# Mutating a Minibinder Against an Archaeal DUF3368 Protein

The target was a DUF3368 domain-containing protein from Archaea.

Target sequence: MIVDSTVLISLGNIGKLDLLSECVIPEKVIKEVTKEPAKSALNSLKFRLIIPSTKSRRKALEILGDEEETGDSDVVAALIENPHYVVATDDRRIRNVCKALGGKVTGTLGIVIHSAKTGKIAKSEALEIVKQLDASGFRMSLELYEKVKEILDRI

Starting binder sequence: DEELSEEKLLDILKDLYIYFKENFKDDDDFDYDNSSFPDEKFRFLVEKLRSVASNFSKKKIKEIYAIFVSKYGLDEDMAEIFYYFVIYYALV

Folding the sequences together gives this model.
Amino acid sequence: MIVDSTVLISLGNIGKLDLLSECVIPEKVIKEVTKEPAKSALNSLKFRLIIPSTKSRRKALEILGDEEETGDSDVVAALIENPHYVVATDDRRIRNVCKALGGKVTGTLGIVIHSAKTGKIAKSEALEIVKQLDASGFRMSLELYEKVKEILDRI
Amino acid sequence: DEELSEEKLLDILKDLYIYFKENFKDDDDFDYDNSSFPDEKFRFLVEKLRSVASNFSKKKIKEIYAIFVSKYGLDEDMAEIFYYFVIYYALV
């Protein structure tokens, strides 16, 4: 799973980076996680660093229409090099690029629900994590929140 | 002839868009199913796109794409996703 800074910050801020398994994190994504508590939480996470090739980074910039290499371009470059990986991001632009490339896409809430579906956490624990995300400033519409509750109830 | 070539690009964009809509799954974050495009019709349409698009600069392709979006009334989300699809397969 290729993980971006949005997911790392959201889960890191509530101390739930342990929900991530088989993490692959691009070099420039790590550099974007600069604020506590996520920065320190990231130091305890077991992950594989990926440094995309210069060629893949140039392709990513061209697709995005960006001039400078960032975490965003590194996520896209990593997907180009590893097309079978799931991309975990909450950024709408990056989600849309990944979908257009035929990639598998999820986000912070998808990781929480998947953890409940696989029995890694209980349904009640997943609902508490959703409440913690909301309290920490993770943006959720009432429609999205109700959908998440419905999915958790059916587990 | 450049106008004929622009018309050909608009036609292939139309054919690709029809294919894209039929085969694109807007995956739910909560179910990791995603779109898959690897079949003979897809490969044919992508090769045709590349052949026609090779006559234009990236800037010109963006301009023609804006005409395509306007002409066929694509909604904002779909226009964005299909744009990245076209750019990736035409230019990258």

All structures and outcomes described here were predicted by a model rather than measured, and real binding may differ.

## Mutant 1: E80V

E80V, in helix 4 of the binder, underperformed the starting design in silico. Glu80 had formed a hydrogen bond with the target's Asn96, and with valine in its place the binder could not be positioned reliably. Valine is short and has no polar group, so the loss of that bond was a plausible cause. The starting design remained the template, the best design so far and the basis for the next mutant.

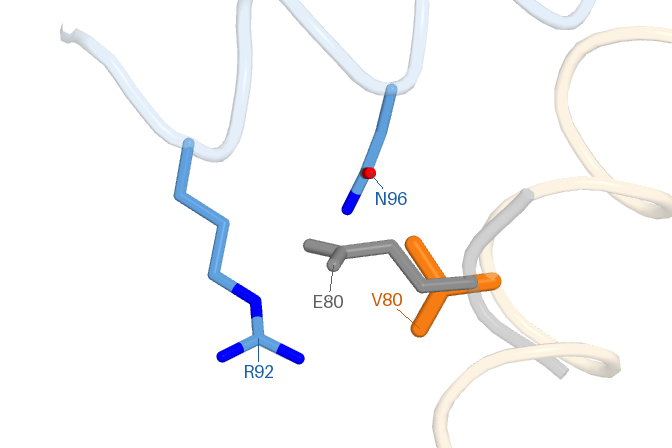
E80V beside target Arg92 and Asn96, with the old side chain in gray, the new one in orange and the target residues in blue. In every panel, a dashed line is a polar contact in that particular model; the text counts only contacts that most of the models share.

## Mutant 2: D31F

The loop mutation D31F was predicted to be helpful. Binder Asp31 had made no lasting contact, whereas Phe31 rested against target Val86, Lys104 and Thr106. The ring probably helped by covering the nonpolar parts of these side chains, including the hydrocarbon stem of the lysine.

Nearby, binder Asp29 traded its salt bridge with target Arg95 for one with Lys147, and the backbone hydrogen bond to target Thr106 passed from binder Asp29 to Phe30. This mutant became the template.

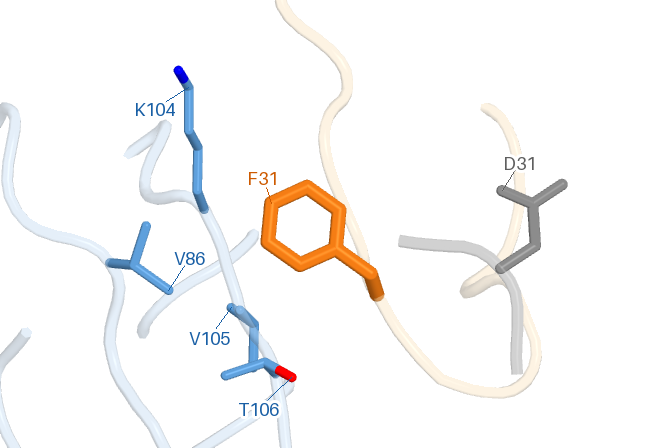
D31F with target Val86, Lys104, Val105 and Thr106, the old binder superimposed on the new pose.

## Mutant 3: Y32S

Y32S, at the next loop position, was superior to the template by the score and was kept. Serine gave up the tyrosine's packing against target Val105 but preserved the backbone-to-backbone hydrogen bond with it, along with the contact to target Lys99. Binder Phe31 now reached Val105, and binder Asn34 formed a main-chain hydrogen bond with target Gly103. The smaller side chain may have let the loop settle more closely.

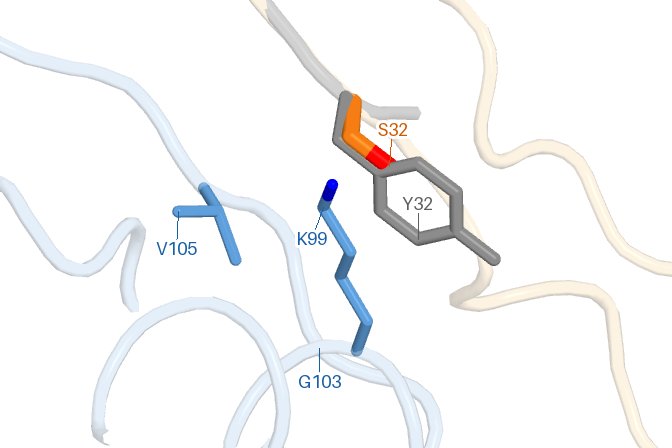
Y32S with target Lys99, Gly103 and Val105.

## Mutant 4: K58R

In helix 3, K58R was predicted to be harmless but brought no gain. Binder Lys58 had formed a salt bridge with target Glu62, while arginine hydrogen-bonded to the backbone of Glu62 and Ile63. Binder Phe31 and Asn34 also lost some packing. One polar attachment appeared to stand in for the other, and the template was unchanged.

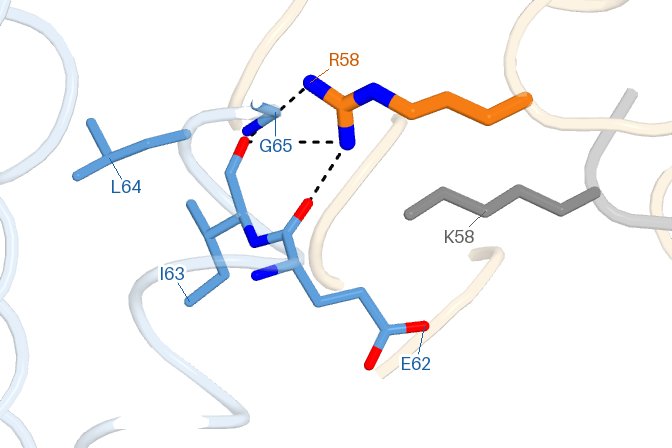
K58R with target Glu62, Ile63, Leu64 and Gly65.

## Mutant 5: F85Y/I87G/Y88R

The helix 4 mutant F85Y/I87G/Y88R was far inferior by the score and was discarded. In the template, Tyr88 had lain against target Ile63 and Leu101, while Phe85 only grazed target Ala100, and Ile87 grazed target Glu62 and Ile63. The mutant's placement was too uncertain to assign contacts. Arginine may have suited the hydrophobic patch poorly, and glycine tends to destabilize helices, but neither effect was isolated.

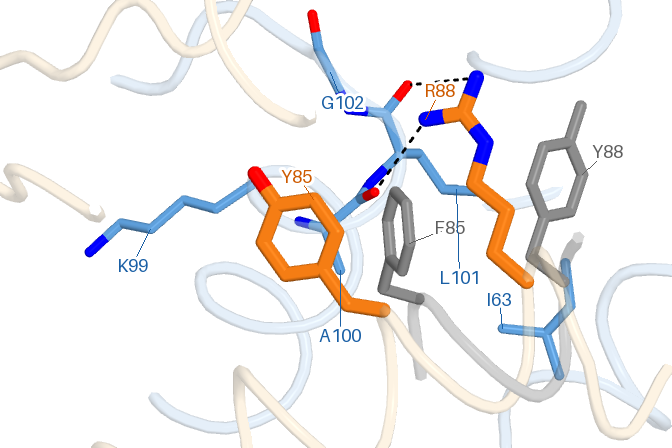
Y88R and F85Y with target Ile63, Lys99, Ala100, Leu101 and Gly102.

## Mutant 6: F30D

F30D was predicted to be harmful. From the binder loop, Phe30 had nestled among target Leu109, Ile113, Leu144, Lys147, Val148 and Ile151, with a backbone hydrogen bond to Thr106. Aspartate held no stable contact, and neighboring Phe31 lost much of its packing. A small, charged side chain was probably a poor match for this largely hydrophobic pocket. Gains elsewhere, including a salt bridge from binder Asp28 to target Arg95, did not compensate, and Phe30 stayed.

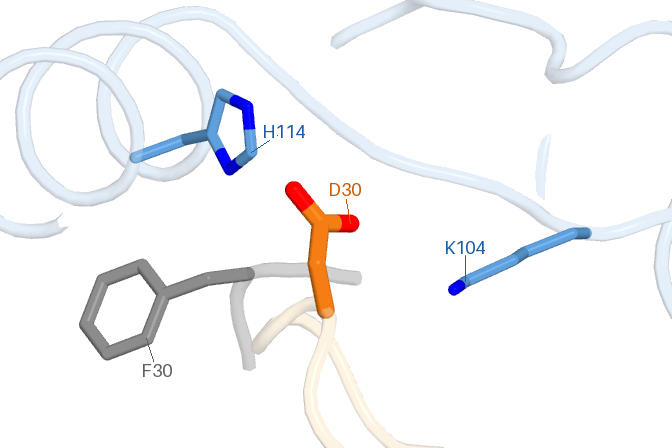
F30D with target Lys104 and His114, the old binder superimposed on the new pose.

## Mutant 7: S32F/S36L/K58R

Together, S32F/S36L/K58R outperformed the template in silico, and all three were carried forward. Binder Phe32 kept the serine's contacts and added packing against target Val105. In the same loop, Leu36, like the serine before it, had no consistent partner. Binder Arg58 again bonded to the backbone of target Glu62 and Ile63, and binder Tyr84 gained a contact with target Leu64. K58R alone had been neutral, and the gain could not be assigned to any one mutation.

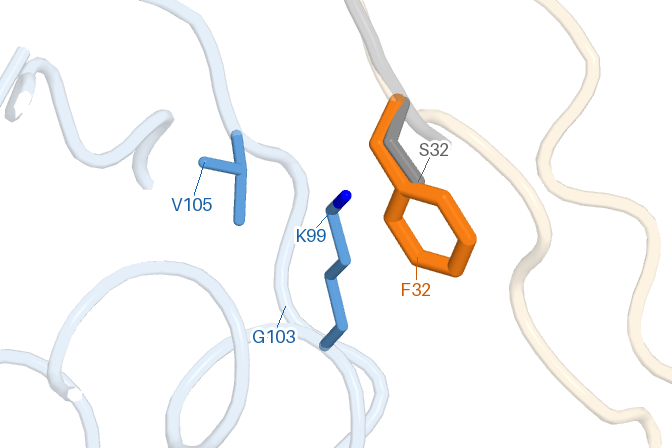
S32F with target Lys99, Gly103 and Val105.

## Mutant 8: F32S/S35P/S70K

F32S/S35P/S70K was superior by the score and became the template. The restored Ser32 maintained the main-chain bond to target Val105. Binder Pro35 brushed target Gly102, binder Leu36 now settled against that glycine, and binder Asp29 gained a backbone hydrogen bond to target Arg95. Position 70, in helix 3, made no steady contact before or after. Proline may have stiffened the loop in a useful shape, although its contribution was not tested separately.

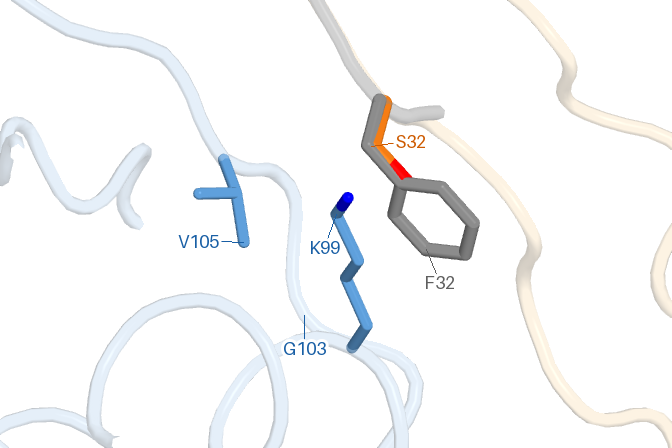
F32S with target Lys99, Gly103 and Val105.

## Mutant 9: N34V/E63K/A66K

In silico, N34V/E63K/A66K underperformed by a wide margin and was not kept. Binder Asn34 had only skimmed target Gly102, whereas valine pressed against both Gly102 and Lys99. Meanwhile, binder Phe24 lost its contact with target Lys99, and binder Phe31 lost target Lys104. Positions 63 and 66 in binder helix 3 had no stable target contact in either design. The contacts therefore pointed toward the loop mutation, though this mutant alone could not establish that.

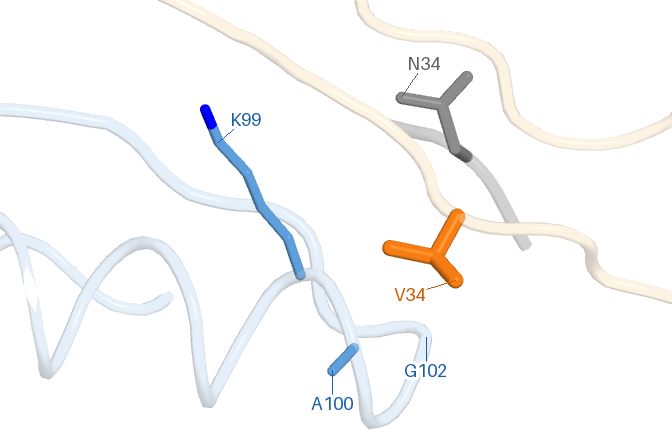
N34V with target Lys99, Ala100 and Gly102.

## Mutant 10: D77N

D77N, in helix 4, was about level with the template by the score. Removing the charge cost the salt bridge to target Arg92, but the new amide hydrogen-bonded to target Asn96. The exchange may have been tolerated because binder Glu76 and Glu80 also paired with Arg92. The template retained Asp77.

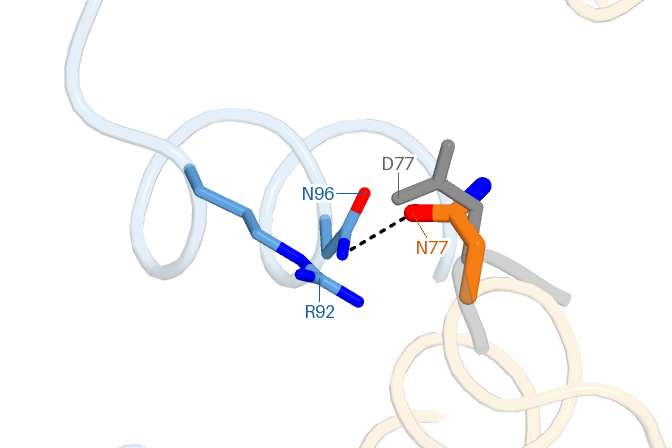
D77N with target Arg92 and Asn96.

## Mutant 11: F30Y/S32Y/L36N

The loop mutant F30Y/S32Y/L36N was predicted to be very harmful and was set aside. Within the target pocket, binder Tyr30 reached only Leu109 and Leu144. Binder Tyr32 lay loosely by target Lys104 and Val105, the backbone bonds to target Val105 and Thr106 disappeared, and binder Asn36 lost the leucine's contact with target Gly102.

Burying a hydroxyl group at position 30 may have been costly. However, tyrosine at 32 had already fared worse than serine, so the damage could not be attributed to F30Y alone.

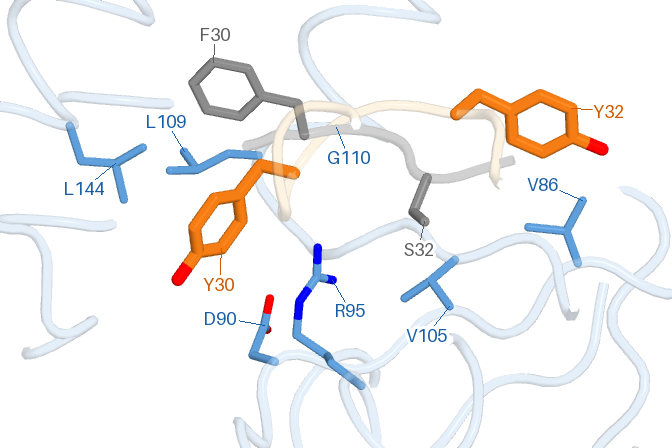
F30Y and S32Y with target Val86, Asp90, Arg95, Val105, Leu109, Gly110 and Leu144.

## Mutant 12: R58T

R58T was inferior to the template by the score. Threonine lost the arginine's hydrogen bonds to the backbone of target Glu62 and Ile63 and found no replacement. The salt bridge from binder Glu76 to target Arg92 also disappeared. Since lysine and arginine had performed alike, this helix 3 position seemed to need a long, positively charged side chain. Arg58 was retained.

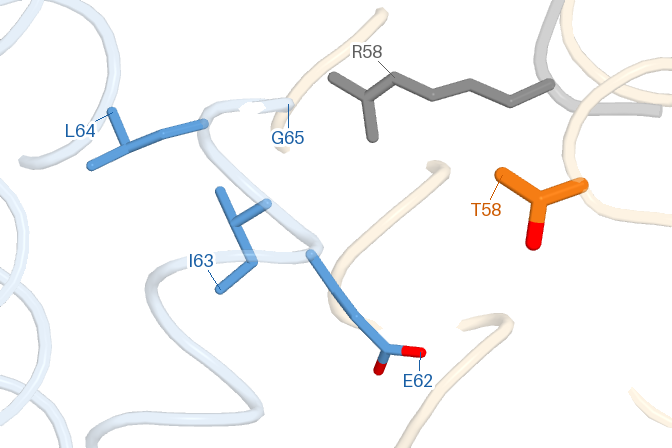
R58T with target Glu62, Ile63, Leu64 and Gly65.

## Mutant 13: D29E

The loop mutation D29E was predicted to be neutral. Glutamate reproduced both the salt bridge to target Lys147 and the backbone hydrogen bond to target Arg95, suggesting that the site accommodated either length of acidic side chain. The template did not change.

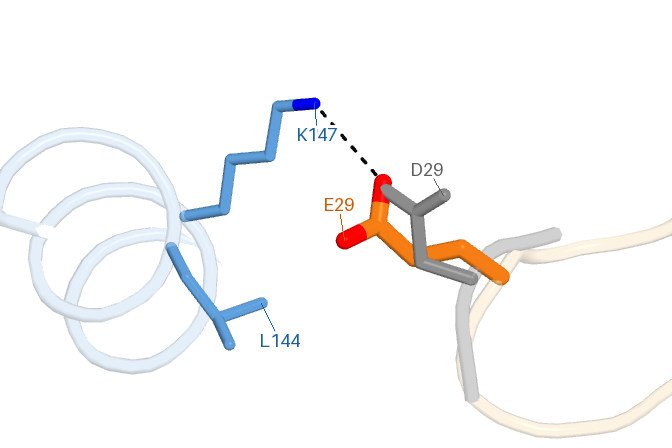
D29E with target Leu144 and Lys147.

## Mutant 14: N34V

On its own, N34V greatly underperformed the template in silico. Valine again lay against target Lys99 and Gly102, while binder Phe31 moved from target Val86 and Lys104 to Thr106 and His114. This mutation was thus sufficient for a decline like that of mutant 9, despite its added local contact. Asparagine readily adopts backbone conformations that β-branched valine disfavors, so the substitution may have distorted the loop. Asn34 stayed.

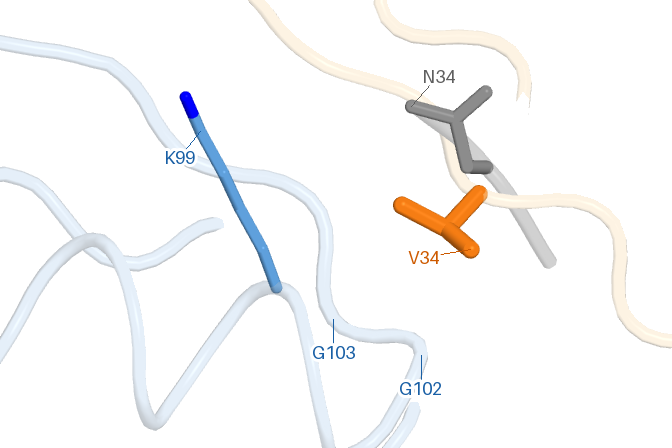
N34V with target Lys99, Gly102 and Gly103.

## Mutant 15: S32Q/D33E/V92I

S32Q/D33E/V92I was far inferior by the score and was not adopted. All three positions kept their contacts, with binder Glu33 still against target Lys104. Binder Gln32 added packing against target Val105, and the binder's terminal Ile92 reached target Ile63 as well as Lys59 and Glu62. Binder Phe31 lost target Lys104, and binder Arg58 lost its bond to target Ile63, but these modest changes did not explain so large a decline.

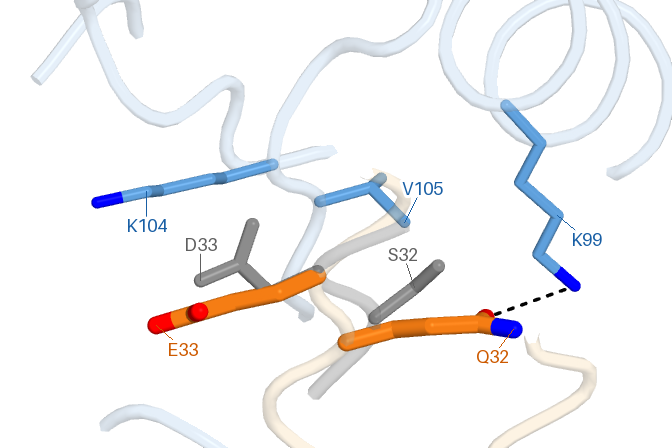
S32Q and D33E with target Lys99, Lys104 and Val105.

## The final design and the target's preferences

Mutant 8 was the best design overall, differing from the start by D31F/Y32S/S35P/S36L/K58R/S70K. It far outperformed the starting design in silico, and its interface was predicted with confidence.

Final binder sequence: DEELSEEKLLDILKDLYIYFKENFKDDDDFFSDNPLFPDEKFRFLVEKLRSVASNFSRKKIKEIYAIFVKKYGLDEDMAEIFYYFVIYYALV

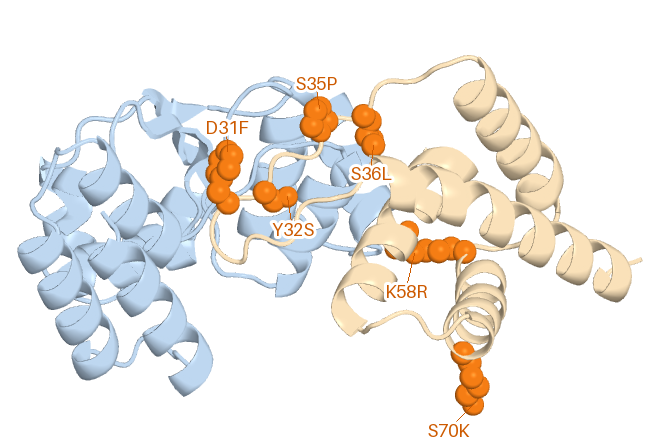
The final complex, with the target in pale blue, the binder in pale orange and the side chains that differ from the start as orange spheres.

The predictions favored a binder loop with adjacent phenylalanines, Phe30 in the target pocket around Leu109, Ile113, Val148 and Ile151, and Phe31 against target Val86 and Lys104. Either acidic residue served at binder position 29, opposite target Lys147. At position 32, serine sufficed for backbone pairing with target Val105 and was preferred to tyrosine, although phenylalanine appeared in an improved combination. Asparagine was strongly preferred to valine at position 34.

On the binder helices, the predictions favored lysine or arginine at position 58, near target Glu62, and glutamate at 80, facing target Arg92 and Asn96. The charge at 77 was dispensable. Binder Ile81, Tyr84 and Tyr88 covered the target's nonpolar surface around Ile63, Val97, Ala100 and Leu101, though none was varied alone.

By these predictions, the single mutations to avoid were F30D, N34V, R58T and E80V. Also disfavored were the combinations F85Y/I87G/Y88R, F30Y/S32Y/L36N and S32Q/D33E/V92I, the last despite added contacts at the mutated positions.